Engineer: The target is a DUF5678 domain-containing protein, or possibly one domain of it. The site is a mostly helical patch that mixes hydrophobic and charged residues, and the binder is a nanobody.

Target sequence: MEKETFISKIEEERLKAEKGSLTEKLSEIADFVKEKYGANIWFVEIMGKRHSYIAGHKEESFLPAEVIYLSERYAVVSNEWEKIKEKEAVVNLCKVTVSE

Starting binder: QVQLQESGGGLVQAGGSLRLSCAASGRTSRLVAMGWYRQAPGKEREFVATIIGRSITFYADSVKGRFTISRDNAKNTVYLQMNSLKPEDTAVYYCAAIRELSPGVGTYPGDYDYWGQGTQVTVSS

A model of the two together, with the target as the first chain:
Amino acid sequence: MEKETFISKIEEERLKAEKGSLTEKLSEIADFVKEKYGANIWFVEIMGKRHSYIAGHKEESFLPAEVIYLSERYAVVSNEWEKIKEKEAVVNLCKVTVSE
Amino acid sequence: QVQLQESGGGLVQAGGSLRLSCAASGRTSRLVAMGWYRQAPGKEREFVATIIGRSITFYADSVKGRFTISRDNAKNTVYLQMNSLKPEDTAVYYCAAIRELSPGVGTYPGDYDYWGQGTQVTVSS
């Protein structure tokens, strides 16, 4: 009981640190895209059929948003993909960032 | 129109540390990434580390946990802190920079627009 609780606490701290670091990196990508292209993108964690916001610039819009899956766990979303000239490079940066 | 100047190389005993610096000058306002490559005699130039923006970093497996890339937010200067150095780390270290991100995301030499002249790192037994 005590050993399992201790191990669980260590794993929780590790998971929290990893997610916090990821969120900072994803926010930086969203800032870069907004600064360079004037476009908003945001990131979600895939939880079954639901997507939970974790980072980026999400704005309410009547335009439909397109979801691009980065991994089984994360996706990037935007309703302004047409503004992003180097879309493939941006998406690949997102993919490698969530894989680290 | 961008010049890269490496510094901080030298001779060090195995297990020791060195910190490399790379200063970018010229039209630096559009650089999106900077990184380090190294080349040992008779070998191909090898990826070491890259930093994109302020905090997005990637490392070659051979240096993970020992090397740290960082960037001075106020300057276009990138650093490579090299700890626990091994004789296998002996090489000329090159700084490189990207003006525009490519699908390779800085892991291939062809992704880089500018290269420095290199600085020698020698790790003795």

Analyst: Every structure and outcome here is predicted, and none is measured. Numbering is sequential along each chain and follows no antibody scheme. Substitutions are always in the binder, and each variant is compared with the template, the best design so far.

Engineer: Val105 in CDR3 rests against target Asn92, Leu93 and Val96. Does Val105→Leu improve recognition?

Analyst: Yes, predicted recognition improves, and Leu105 enters the template. It meets the same three residues, perhaps fitting better through its extra reach. Neighbours shift too: binder Ile56 gains target Leu93, while binder Leu101 trades Leu93 for target Phe32.

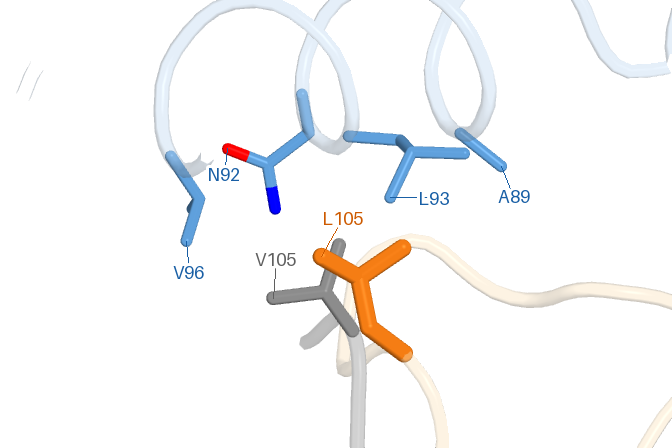
Val105→Leu, with the old side chain gray, the new one orange, and target Ala89, Asn92, Leu93 and Val96 blue. In every panel, a dashed line is a polar contact in that particular model; the description keeps to bonds found in a majority of the models.

Engineer: Suppose Leu105→Tyr is introduced against those same three residues. What happens to binding?

Analyst: It is expected to weaken, so leucine stays. Tyrosine keeps only target Val96, suggesting that its rigid ring fits this spot less well.

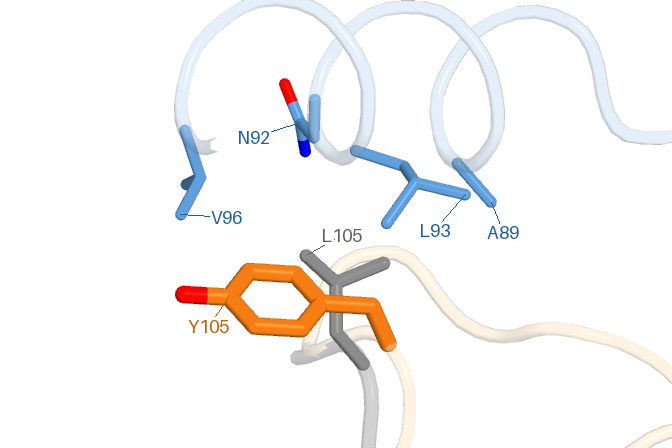
Leu105→Tyr beside target Ala89, Asn92, Leu93 and Val96.

Engineer: Ile52 in CDR2 currently touches target Phe32. Before I order Ile52→Arg, does it hurt binding?

Analyst: Yes, predicted binding suffers badly. The variant cannot be placed reliably, so contacts offer no explanation, though a long charged chain plausibly suits these hydrophobic surroundings poorly.

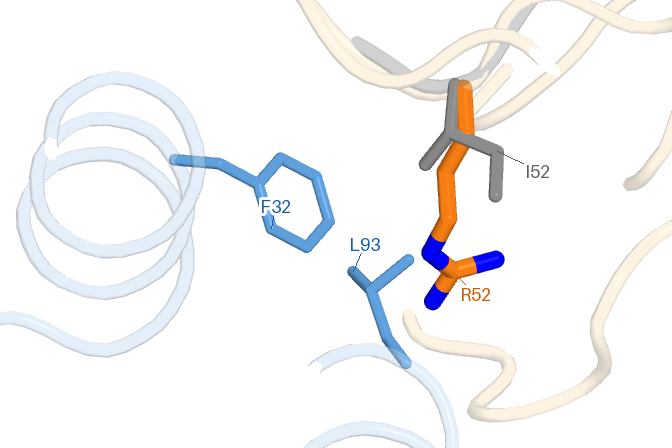
Ile52→Arg laid onto the earlier design's pose, with target Phe32 and Leu93.

Engineer: Ile56 in CDR2 contacts target Glu28, Ile29, Phe32 and Leu93. If the template acquires Ile56→Tyr, which way does binding move?

Analyst: Downward, in the prediction. The pose is uncertain, so crowding by the larger ring is only a guess.

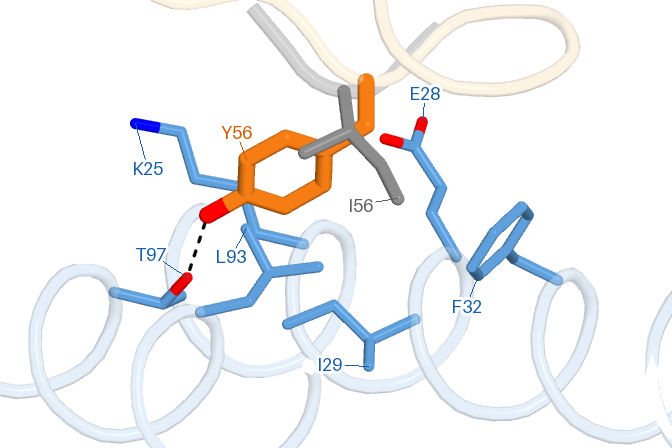
Ile56→Tyr among target Lys25, Glu28, Ile29, Phe32, Leu93 and Thr97.

Engineer: Gly53 in CDR2 only grazes target Phe32. Is Gly53→Leu tolerated without loss of affinity?

Analyst: Yes, and predicted affinity even improves greatly, so Leu53 joins the template. It lies against target Glu28, Ile29 and Phe32, probably covering hydrophobic surface that glycine, lacking a side chain, leaves open. Binder Ile52 also gains target Leu93, and binder Ser55 gains a backbone hydrogen bond to target Glu28.

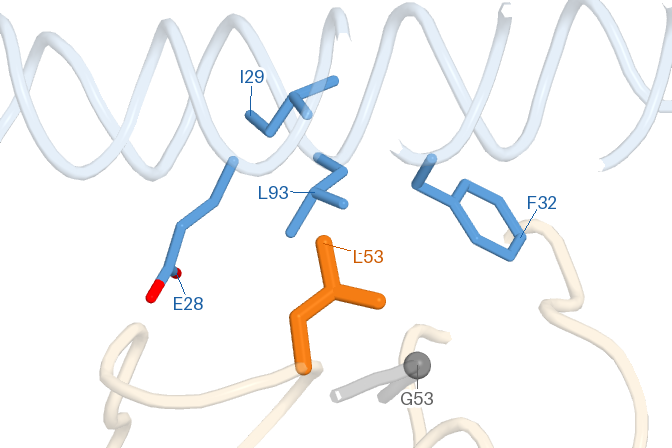
Gly53→Leu with target Glu28, Ile29, Phe32 and Leu93.

Engineer: Ile98 in CDR3 has no consistent target contact. Predict the effect of Ile98→Ala on complex formation.

Analyst: It is predicted to be essentially unaffected, and the template keeps isoleucine. Alanine also stays clear of the target, which probably explains the indifference.

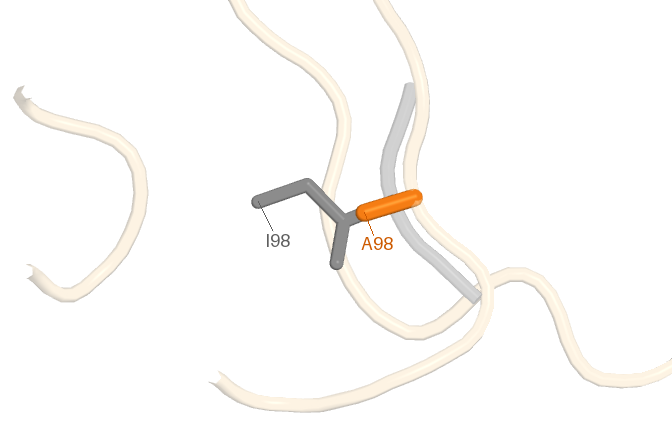
Ile98→Ala, with no target residue near enough to draw.

Engineer: Binder Ile56 now sits against target Lys25, Ile29 and Leu93. Does Ile56→Ser improve recognition?

Analyst: No, predicted recognition worsens sharply. Serine merely brushes target Leu93 and Thr97. Taken with the tyrosine variant, this suggests that the position needs a medium-sized hydrophobic side chain.

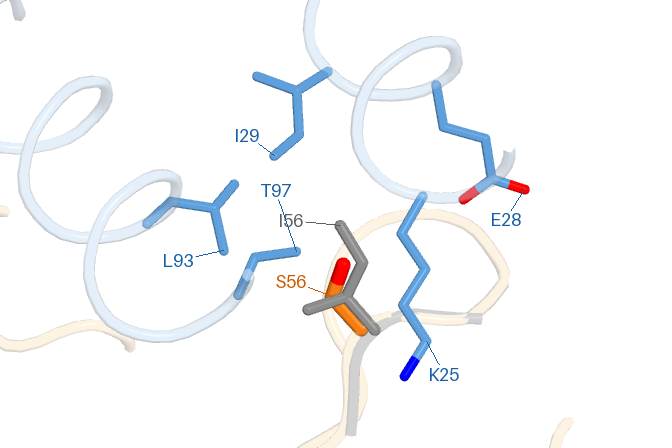
Ile56→Ser among target Lys25, Glu28, Ile29, Leu93 and Thr97.

Engineer: Ser55 in CDR2 makes side-chain and backbone hydrogen bonds to target Glu28. Suppose Ser55→Tyr is introduced. What happens?

Analyst: Binding is expected to weaken. Tyrosine keeps the backbone bond, hydrogen-bonds to target Glu24, and leans on that residue and target Lys25. These additions apparently fail to repay the lost side-chain bond to Glu28.

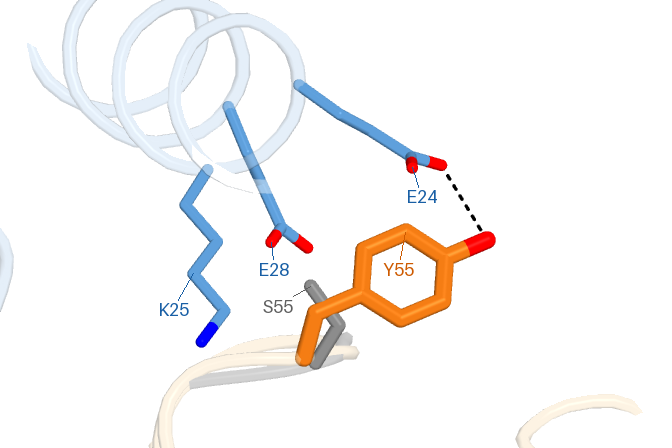
Ser55→Tyr beside target Glu24, Lys25 and Glu28.

Engineer: Binder Ile52 now rests on target Leu93. Before Ile52→Lys goes on the order sheet, does it hurt binding?

Analyst: Yes, modelled binding suffers severely. Lysine hardly reaches Leu93, binder Ile56 loses that residue, and the salt bridge from binder Glu100 to target Lys36 disappears, as does the one from binder Arg54 to target Glu28. A positive charge here seems to unsettle the wider interface.

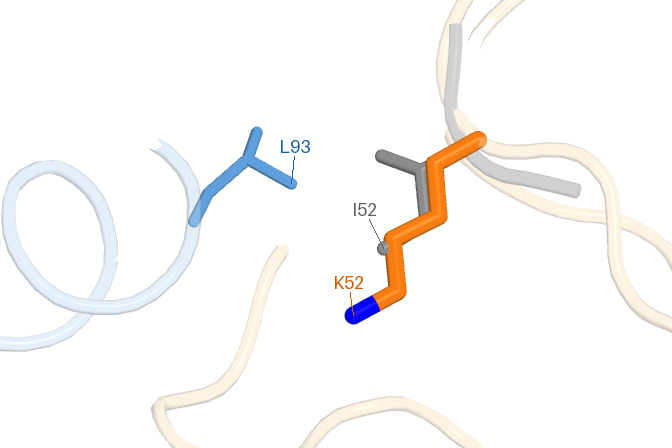
Ile52→Lys next to target Leu93.

Engineer: Ser102 in CDR3 lightly touches target Ala89. If the template acquires Ser102→Asn, where does binding move?

Analyst: Probably nowhere; the prediction stays flat, and serine remains. Asparagine's contact with Ala89 is just as marginal. Binder Arg54 loses its salt bridge at no apparent net cost.

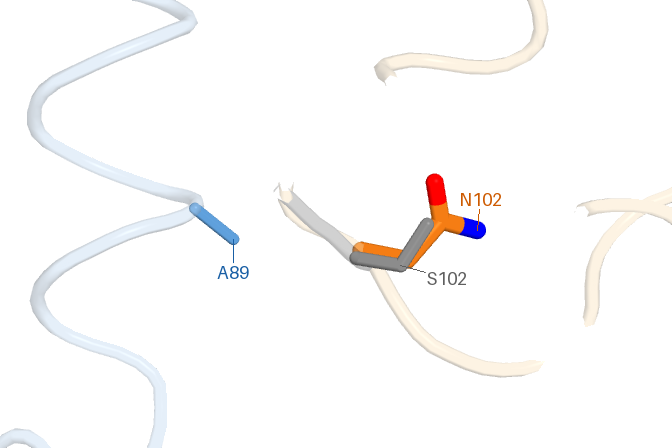
Ser102→Asn next to target Ala89.

Engineer: In the template, Arg54 of CDR2 lies against target Glu28 and forms that bridge. Is Arg54→Lys tolerated?

Analyst: Yes, with predicted affinity about unchanged, so arginine stays. Lysine still rests on Glu28, with a backbone hydrogen bond in place of the bridge, again suggesting that this bridge is dispensable.

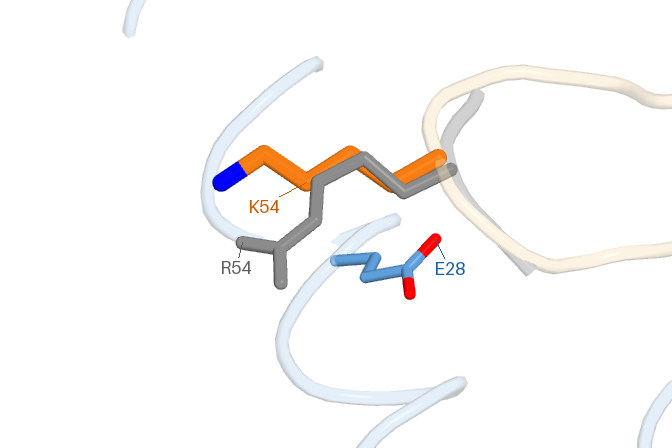
Arg54→Lys beside target Glu28.

Engineer: Pro103 in CDR3 contacts target Glu88 and Ala89 and has a backbone hydrogen bond to target Asn92. Predict the outcome of Pro103→Lys.

Analyst: It is predicted to leave complex formation much as it is, and is not carried forward. Lysine finds no stable contact, but binder Ser102 gains a backbone hydrogen bond to target Glu86, which may compensate.

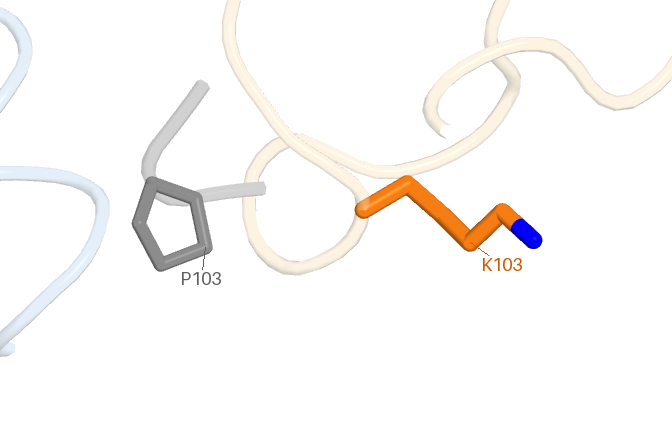
Pro103→Lys, with the old binder laid onto the new pose and no target residue near enough to draw.

Engineer: Starting from those same proline contacts, does Pro103→Tyr improve recognition?

Analyst: No, predicted recognition is about the same, and proline stays. Tyrosine lies against target Glu88 and Asn92 and retains the backbone bond. This position seems to accept very different side chains.

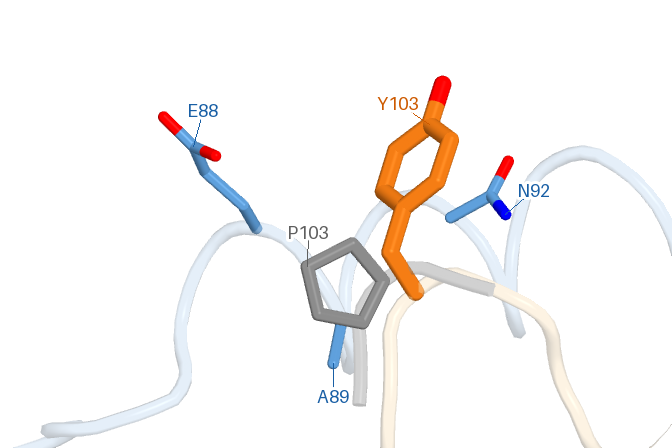
Pro103→Tyr with target Glu88, Ala89 and Asn92.

Engineer: Phe58 in CDR2 covers target Leu93 and Val96. Suppose Phe58→Leu is introduced. What happens to binding?

Analyst: It is expected to improve, and Leu58 enters the template. Leucine touches only Val96, so the contacts do not explain the gain. A smaller side chain may simply settle more easily.

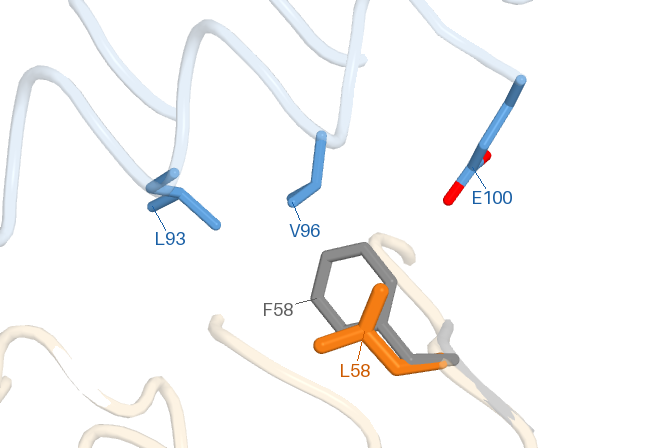
Phe58→Leu beside target Leu93, Val96 and Glu100.

Engineer: Binder Leu105 still meets target Asn92, Leu93 and Val96. Before I order Leu105→Glu, does it hurt binding?

Analyst: Yes, predicted binding suffers. Glutamate holds none of those contacts, and binder Pro103 loses its backbone bond to Asn92. A carboxylate probably prefers water to this largely nonpolar patch.

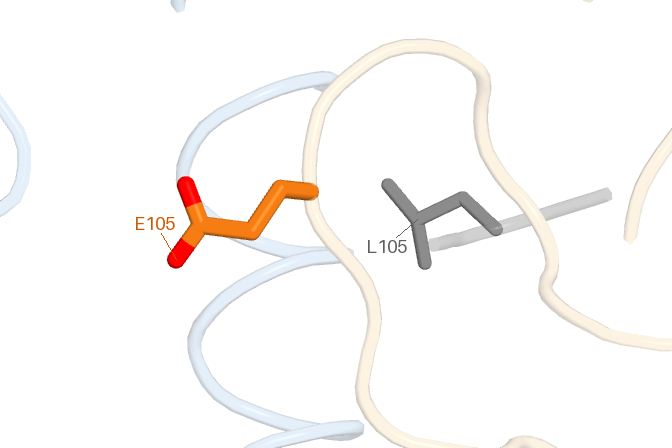
Leu105→Glu, with the old binder laid onto the new pose and no target residue near enough to draw.

Engineer: Binder Leu53 lies against target Glu28, Ile29 and Phe32. Is Leu53→Ile tolerated without loss of affinity?

Analyst: Yes, computed affinity is essentially unchanged, and leucine stays. Isoleucine reaches the same residues, so hydrophobic bulk seems to matter more than branching.

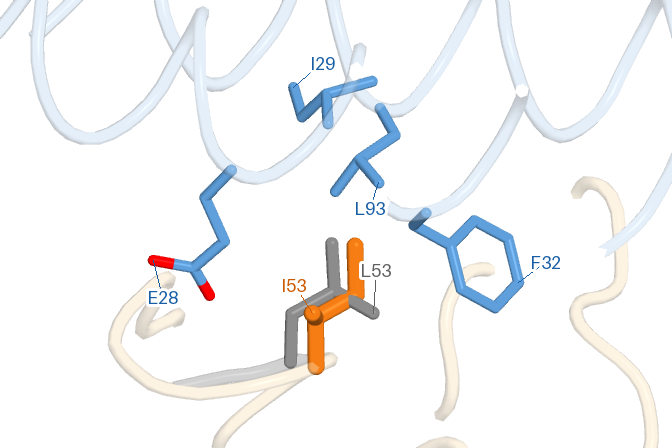
Leu53→Ile with target Glu28, Ile29, Phe32 and Leu93.

Engineer: Ser29 in CDR1 makes no lasting target contact. Predict the effect of Ser29→Phe.

Analyst: Complex formation is predicted to be unaffected, so serine remains. Phenylalanine does not engage the target either, and presumably has nothing to bury against.

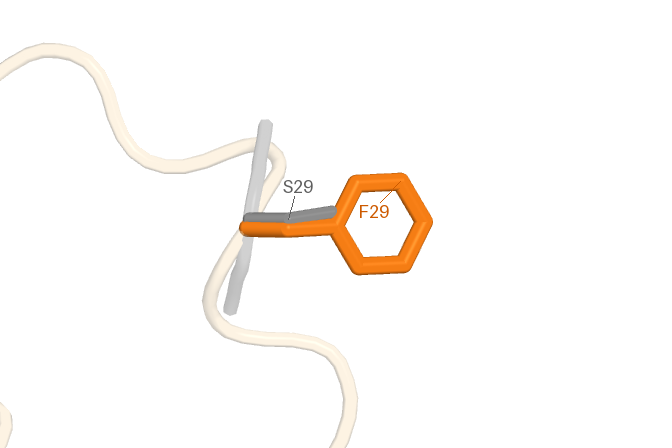
Ser29→Phe, with no target residue near enough to draw.

Engineer: Which design is best overall?

Analyst: The one combining Val105→Leu, Gly53→Leu and Phe58→Leu. It is predicted to bind far better than the starting nanobody, with a confidently modelled interface.

Final binder: QVQLQESGGGLVQAGGSLRLSCAASGRTSRLVAMGWYRQAPGKEREFVATIILRSITLYADSVKGRFTISRDNAKNTVYLQMNSLKPEDTAVYYCAAIRELSPGLGTYPGDYDYWGQGTQVTVSS

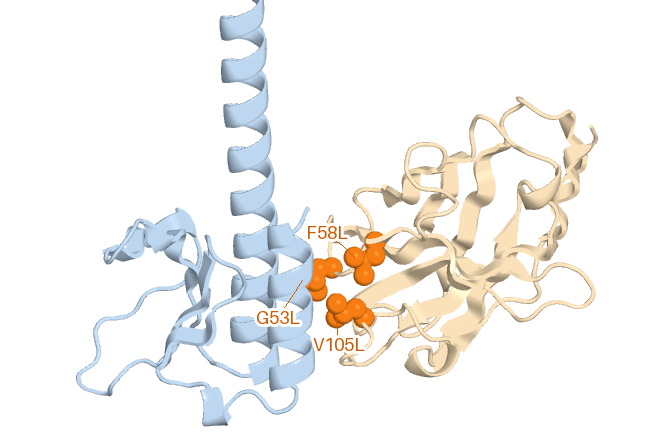
The whole final complex, with the target pale blue, the binder pale orange, and side chains that differ from the start as orange spheres.

Engineer: What does this target want from a binder?

Analyst: The predictions favor medium-sized aliphatic side chains against its helices. In CDR2, that means leucine or isoleucine at 53 over target Ile29 and Phe32, Ile52 and Ile56 against target Leu93, and Leu58 on target Val96. In CDR3, it means Leu105 across target Asn92, Leu93 and Val96. They also favor keeping the binder's small, polar Ser55 hydrogen-bonded to target Glu28.

Binder Val32 and Leu101 add packing, and binder Glu100 pairs with target Lys36, though no variant tests them. Binder positions 29, 54, 98, 102 and 103 accept the substitutions tried without benefit. The predictions argue against positive charge at binder position 52, serine at 56, glutamate at 105, and tyrosine at 55, 56 or 105.